Design review of a nanobody against PqqD

The site on coenzyme PQQ synthesis protein D (PqqD) from Pleurocapsales posed a mixed chemical problem. Its strands offered backbone groups for hydrogen bonding, and its nonpolar side chains, spread over strands, helix and loop, lay close to glutamates and an asparagine. A binder had to cover greasy surface without stripping water from those polar groups and leaving them unpaired.

Target sequence: MLQQVLVSYQVSSEQLHSEVGSEAVILDLKSGVYFGLNETGNQIWQWLQEPKTESEIIDLVLAEYDVTPEQGAIDVKNLLQEMLEAGIIEIAK

Starting nanobody (VHH): EVQLVESGGGVVQPGGSLRLSCVASRIVIRFIDMAWYRQTPGNQRDWLATISDGGSAKYADSVKGRFTVSRDNAKNTVYLQMNSLRPEDTALYYCRDEPMGYWGQGTLVTVSS

Co-folded model of the target and the binder:
Amino acid sequence: MLQQVLVSYQVSSEQLHSEVGSEAVILDLKSGVYFGLNETGNQIWQWLQEPKTESEIIDLVLAEYDVTPEQGAIDVKNLLQEMLEAGIIEIAK
Amino acid sequence: EVQLVESGGGVVQPGGSLRLSCVASRIVIRFIDMAWYRQTPGNQRDWLATISDGGSAKYADSVKGRFTVSRDNAKNTVYLQMNSLRPEDTALYYCRDEPMGYWGQGTLVTVSS
């Protein structure tokens, strides 16, 4: 069985996280740039303090938020890809 | 450090249109909700519209159907398209970064009657 379907994500190192209510701001220490996170983005970022697969994040989102499974999966996939490209999360080993 | 810079204000006749821009620097806004407010002298800032990170928008009743908020994440920018402008839309318009609570200096819109 191939383990590639179990690719996991986690928060990147060298960042400072500060919550503002249910939202957050991350300072990326390498670039000196801030990233704002809304409530949902902050929640996903917090879940990724430990490695999780896309499927695990989708399950958590569907349990926590009122979205259809189809829309939730699309939203999570897009958000994780964008967070990965921004460098605020990374692929876990 | 973090800056929000509004632009695109000006003088327009009733029924006219304007497009406002809000450019953020030193903060990436792709993952946050952004909002537009306006203020007349002696009054508090009134919320007009919010756009989510995914592009979903909400509007105050006073502007629904006339104003459209949008975003261009590649340019780190939020827009407010204002159509069918009325004299009561005359105000200083601000965008807002909700997590850090910063305001720009605003851009003035004047709708002459």

Residues were numbered sequentially along each chain, not by an antibody scheme. Every structure here was predicted, and every verdict on binding was computed from those models rather than measured.

In the starting model, most of the contact came from the binder's CDR1. R26 and V28 paired their backbones with target Y34 and G36, while binder F31 lay against a largely nonpolar patch. D53 in CDR2 reached target N38, and P99 and M100 in CDR3 rested on target E23 and V25, respectively. Each edit was made on the best design so far and compared with it.

Trial 1. D53F put a phenyl ring in place of the CDR2 aspartate that had hydrogen-bonded to target N38. Taken alone, the variant was predicted to bind far less tightly than the starting design, and it was dropped. The modelling gave no reliable arrangement of the complex, so no new contacts could be assigned. Phenylalanine has no side-chain group to take over that hydrogen bond, and a bulky nonpolar ring was probably a poor neighbour for the target's amide.

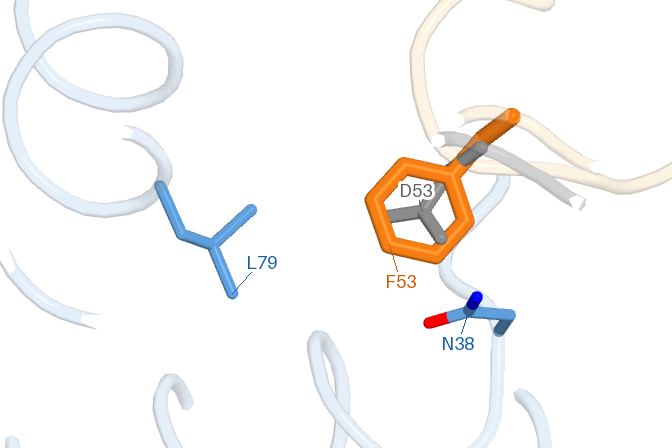
Binder edit D53F near target N38 and L79, with the old side chain in gray, the new one in orange and target residues in blue. Each close-up shows one of several predicted models, with close polar atoms joined by dashes; the text counts only contacts that most of the models share.

Trial 2. I32L changed a CDR1 isoleucine that had rested against target G36 and L37. The predicted effect on binding was positive, and the variant became the best design so far. L32 touched the same target residues, so the contacts did not explain the gain. Leucine has the same size as isoleucine but branches one carbon farther from the backbone, which may have let it settle more easily against the target strand.

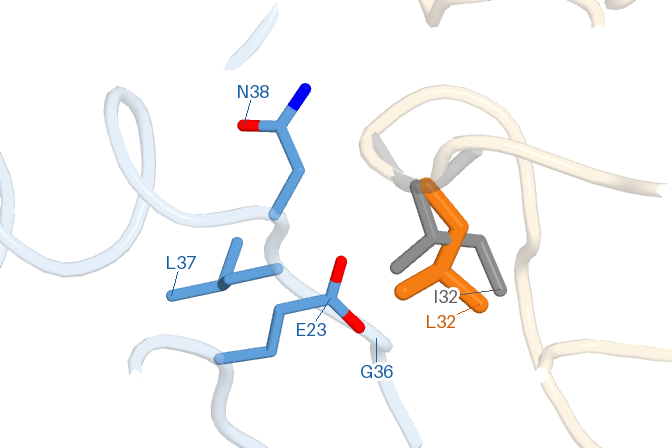
Binder edit I32L with target E23, G36, L37 and N38.

Trial 3. D53Y, made on the I32L design, exchanged the aspartate bonded to target N38 for tyrosine. The edit appeared to impair binding in the model and was not kept. Y53 leaned on target N38 without the hydrogen bond, and binder M100 picked up a contact with target V20. The added packing evidently did not repay the lost polar interaction, perhaps because tyrosine carries its hydroxyl too far out to stand in for a short carboxylate.

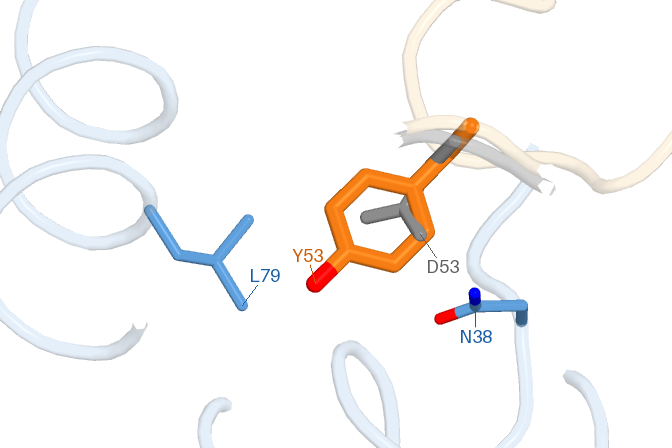
Binder edit D53Y beside target N38 and L79.

Trial 4. P99V replaced the CDR3 proline that had lain against target E23. The computed outcome was a strongly destabilized complex, and I32L remained the best design so far. The variant could not be placed on the target with confidence, leaving no contacts to interpret. Proline restricts its own backbone, and one possibility was that CDR3, with the neighbouring residues it had in this design, depended on that restraint.

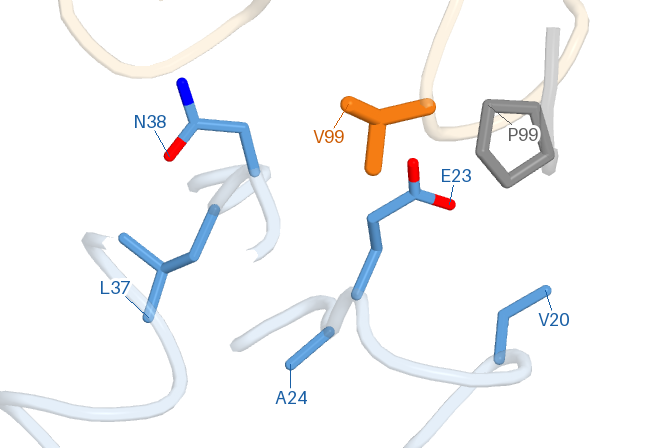
Binder edit P99V with target V20, E23, A24, L37 and N38.

Trial 5. V28T altered a CDR1 valine whose backbone had bonded to target Y34 and G36 and which had also packed against target F35. On its own, this edit was predicted to make binding much weaker than in the best design so far, and it was discarded. No trustworthy bound structure emerged. Threonine is nearly the same shape as valine, with a hydroxyl in place of a methyl, so the likely cost was burying a polar group beside the paired strands.

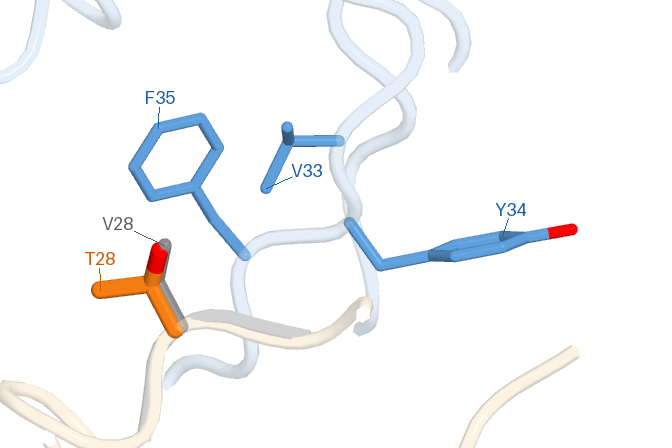
Binder edit V28T alongside target V33, Y34 and F35.

Trial 6. E98D shortened a CDR3 glutamate that had made no consistent contact with the target. Its modelled effect on binding was favorable, and I32L/E98D was carried forward. D98 only grazed target E23, while binder D33 gained packing against target N38. A glancing contact between two acids was unlikely to be the source of the benefit. The shorter side chain more plausibly acted indirectly, by changing how the binder's loops sat, though the contacts did not establish this.

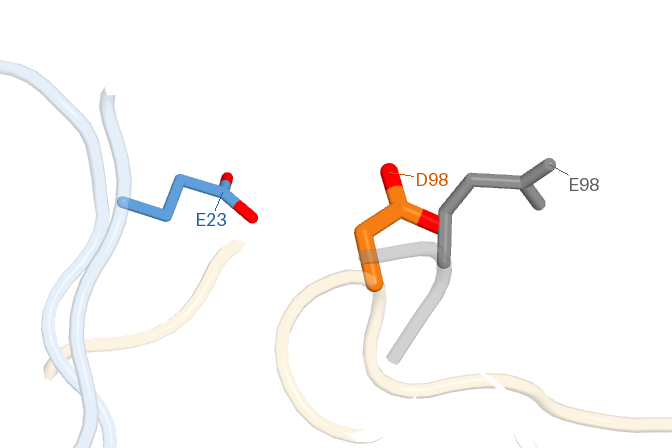
Binder edit E98D near target E23.

Trial 7. D53Y was tried again, now on I32L/E98D, where the aspartate still hydrogen-bonded to target N38. It appeared to weaken predicted binding and was set aside. This time the tyrosine lay against target L79 as well as N38, but again it made no hydrogen bond. The same result in two backgrounds suggested that a polar partner for target N38 was worth more at this position than extra covered surface.

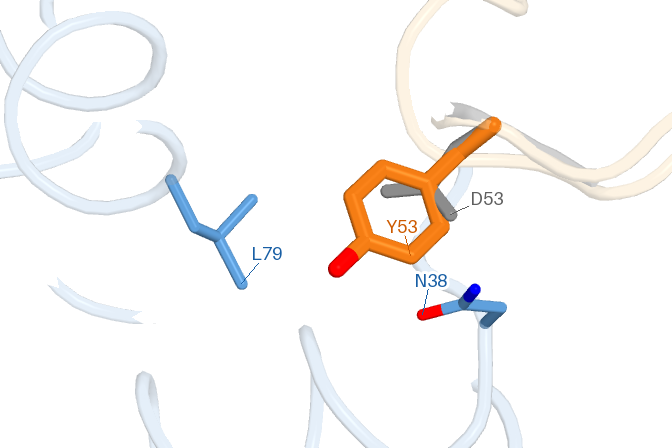
Binder edit D53Y with target N38 and L79.

Trial 8. F31R put arginine in place of the CDR1 phenylalanine that had nestled among target L37, L79, E82, M83, A86 and I88, with its backbone bonded to that of target N38. The predicted outcome was a less stable complex, so the edit was not kept. R31 retained the backbone bond, touched target F35, L37 and L79, and formed a salt bridge with target E82. It did not reach target M83, A86 or I88, however, and binder D33 lost its packing on target N38. Arginine's long aliphatic stem probably replaced part of the ring's contribution, with the new charge pair too weak to make up the rest.

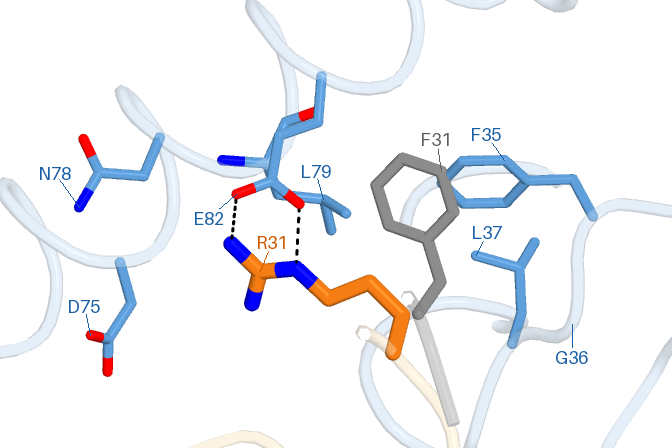
Binder edit F31R among target F35, L37, D75, N78, L79 and E82.

Trial 9. F31Q replaced the same ring, seated between target L37 and the helix bearing L79 and M83, with a neutral amide. Taken alone, the variant was expected to bind far less tightly than the best design so far, and it was dropped. Its position on the target was too uncertain to describe. Glutamine is flexible and polar, and it probably offered too little nonpolar surface to justify taking its amide out of water.

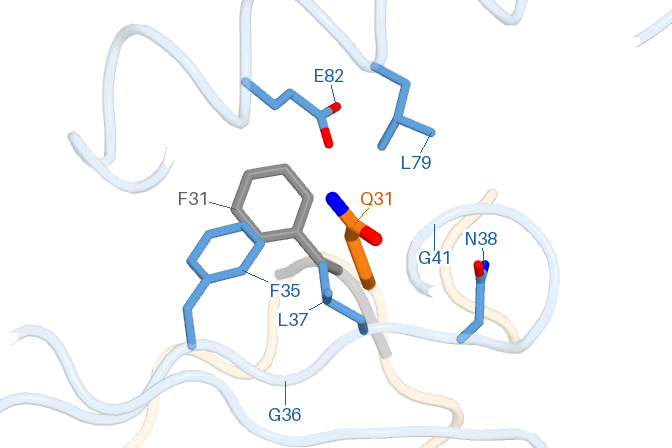
Binder edit F31Q among target F35, L37, N38, L79 and E82.

Trial 10. P99F introduced an aromatic ring at the CDR3 proline, which in I32L/E98D touched target V20 as well as E23. The computed effect on binding was strongly negative, and the best design so far was unchanged. No dependable model of the complex was obtained. The ring may have been too large for the space beside the target strands, although this trial could not separate added bulk from the loss of proline's backbone restraint.

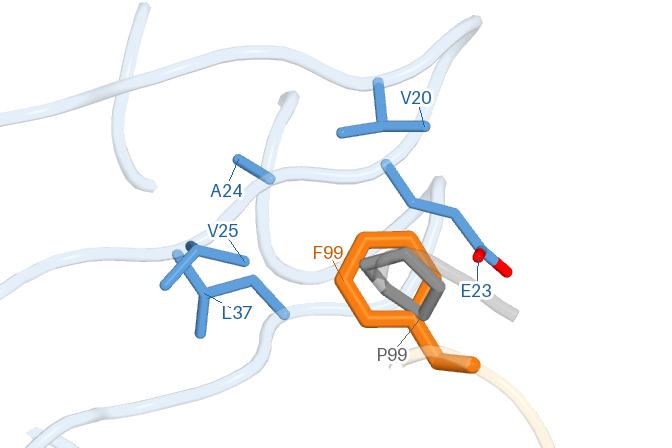
Binder edit P99F with target V20, E23, A24, V25 and L37.

Trial 11. F31Y added a hydroxyl to the binder ring that had contacted target L37, L79, M83 and their neighbours. The edit appeared to impair modelled binding severely and was rejected. The prediction did not settle on a bound arrangement. Since the ring itself was preserved, the result suggested a snug, nonpolar site with neither room nor a hydrogen-bond partner for an oxygen at the ring's tip.

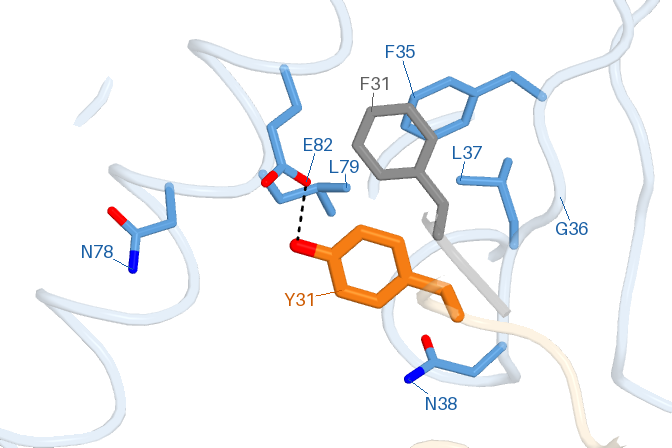
Binder edit F31Y among target F35, L37, N38, N78, L79 and E82.

Trial 12. R30Y removed a CDR1 arginine that had formed a salt bridge with target E82. The outcome, as computed, was a destabilized complex, and arginine was retained. Y30 found no lasting contact with the target, and binder D33 no longer packed against target N38. The simplest reading was that the edit gave up a useful charge pair at the helix and got nothing back, possibly shifting the rest of the loop as well.

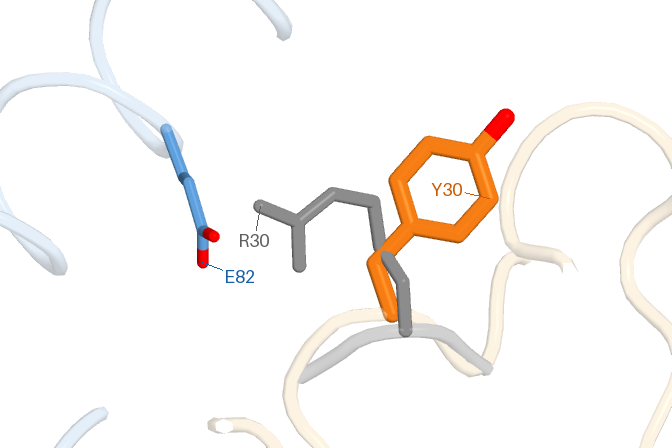
Binder edit R30Y beside target E82.

Trial 13. L32G stripped away the CDR1 side chain that had covered target G36 and L37. By itself, the edit was predicted to leave binding much weaker than in the best design so far, and leucine stayed. The variant's own placement was unreliable. Glycine both removes packing surface and frees the backbone, and either change could have unsettled the neighbouring binder residue F31.

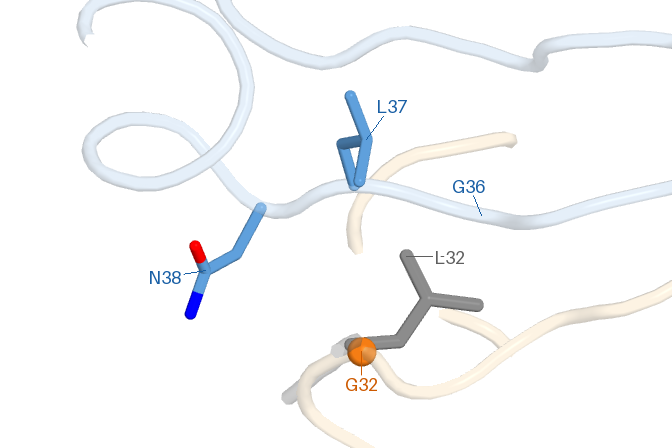
Binder edit L32G, laid onto the earlier design's pose, with target G36, L37 and N38.

Trial 14. D53E lengthened by one methylene the CDR2 acid that had hydrogen-bonded to target N38. The predicted effect on binding was about neutral, so the best design so far kept its aspartate. E53 made the same hydrogen bond. Set beside the phenylalanine and tyrosine variants, this suggested that keeping the bond mattered more than the exact length of the acid. Whether the negative charge itself was needed remained open, since no neutral amide had been tried here.

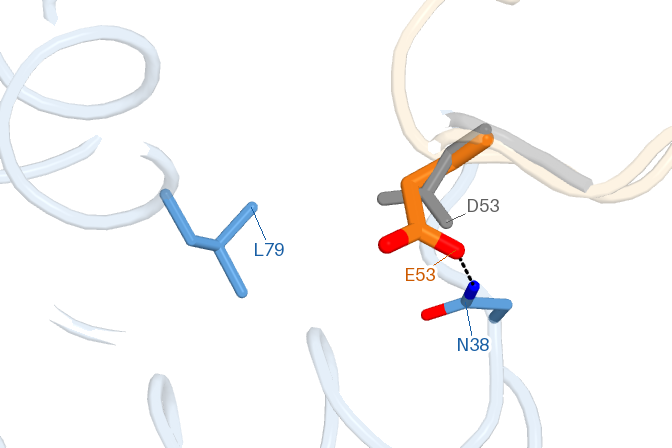
Binder edit D53E near target N38 and L79.

Trial 15. F31I substituted a branched aliphatic side chain for the ring that had spanned the target patch from L37 to A86 and I88. In the prediction it appeared to harm binding greatly, and it was not carried forward. There was no credible complex from which to read contacts. Nonpolar character alone was apparently insufficient, since isoleucine is shorter, branches next to the backbone and probably could not fill the space occupied by a flat ring.

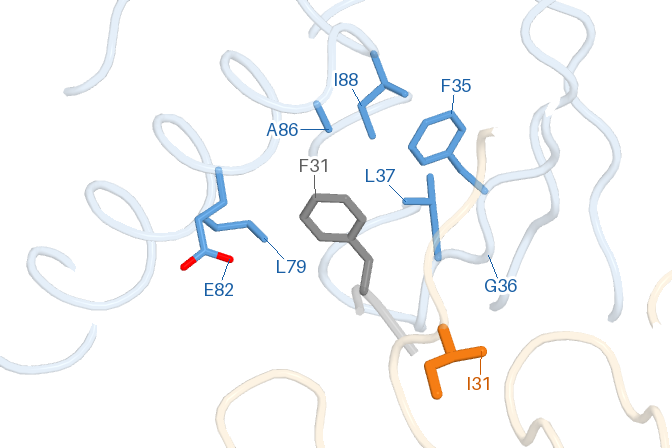
Binder edit F31I, laid onto the earlier design's pose, with target F35, L37, L79, E82, A86 and I88.

Trial 16. F31S put a small hydroxyl-bearing side chain where phenylalanine had met target L37, I88 and the helix face. The modelled outcome was a greatly destabilized complex, and I32L/E98D remained the best design so far. The binding geometry could not be resolved with confidence. Serine would have left most of that nonpolar patch uncovered, which fitted the view that this position depended on both size and hydrophobicity.

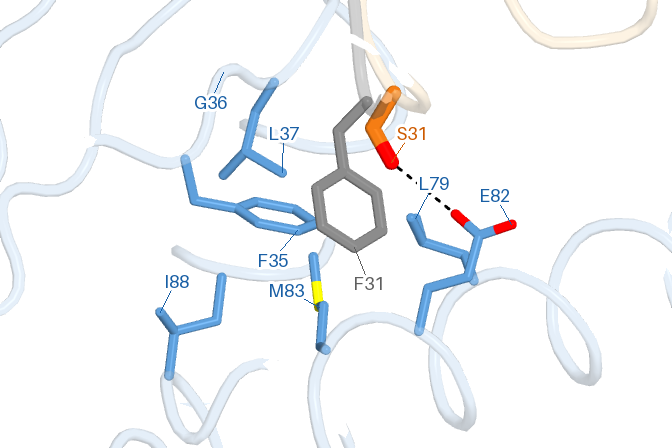
Binder edit F31S among target F35, L37, L79, E82, M83 and I88.

Trial 17. P99V was made on I32L/E98D, replacing the proline that had rested on target V20 and E23. This variant was predicted to bind more tightly than the best design so far and took its place. V99 kept both contacts and also reached target V25, which binder M100 ceased to touch. A compact branched side chain probably fitted well against the two target valines. The same edit had fared far worse in trial 4, and the backgrounds differed only by E98D, so the value of V99 depended on its neighbour. D98 may have favored a loop shape that suited valine, though the contacts did not reveal how.

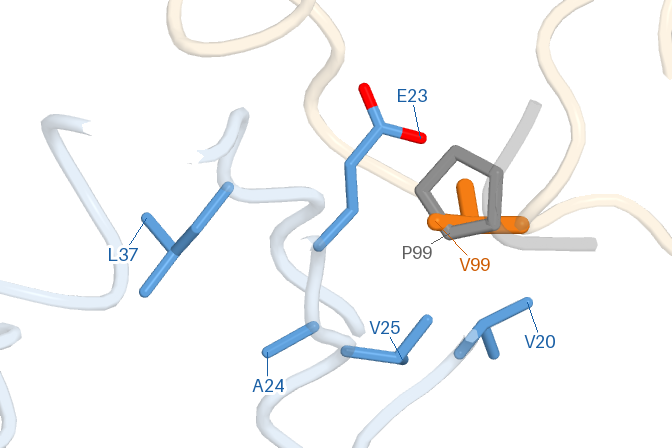
Binder edit P99V with target V20, E23, A24, V25 and L37.

The best design overall was I32L/E98D/P99V. It was predicted to bind far better than the starting nanobody, and its interface was modelled with confidence.

Final sequence: EVQLVESGGGVVQPGGSLRLSCVASRIVIRFLDMAWYRQTPGNQRDWLATISDGGSAKYADSVKGRFTVSRDNAKNTVYLQMNSLRPEDTALYYCRDDVMGYWGQGTLVTVSS

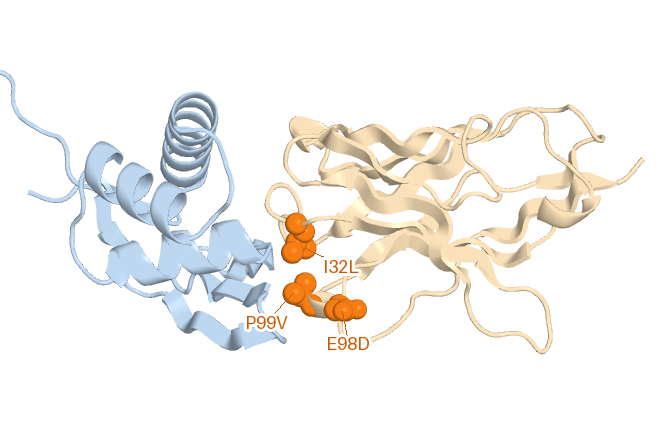
The whole final complex, with the target in pale blue, the binder in pale orange and the side chains changed by I32L/E98D/P99V as orange spheres.

The predictions favored a binder whose CDR1 carried the interface, with the backbones of R26, V28 and F31 bonded to target Y34, G36 and N38, and with binder V2 and I27 against target Y34. Binder position 31 called for phenylalanine on the patch formed by target L37, L79, M83, A86 and I88. Arginine there was worse, and glutamine, tyrosine, isoleucine and serine were far worse. Around it, the models preferred nonpolar valine to threonine at binder position 28, leucine to isoleucine or glycine at 32, and arginine to tyrosine at 30, where the positive charge met target E82.

Beyond that core, the predictions favored hydrogen-bond partners for target N38, supplied by binder D33 and by either aspartate or glutamate at 53. In CDR3 they favored aspartate at 98 together with valine at 99, the latter covering target V20, E23 and V25. The changes to avoid were added polarity at binder positions 28 and 31, loss of the side chain at 32, aromatic rings at 30, 53 and 99, and valine at 99 while glutamate remained at 98.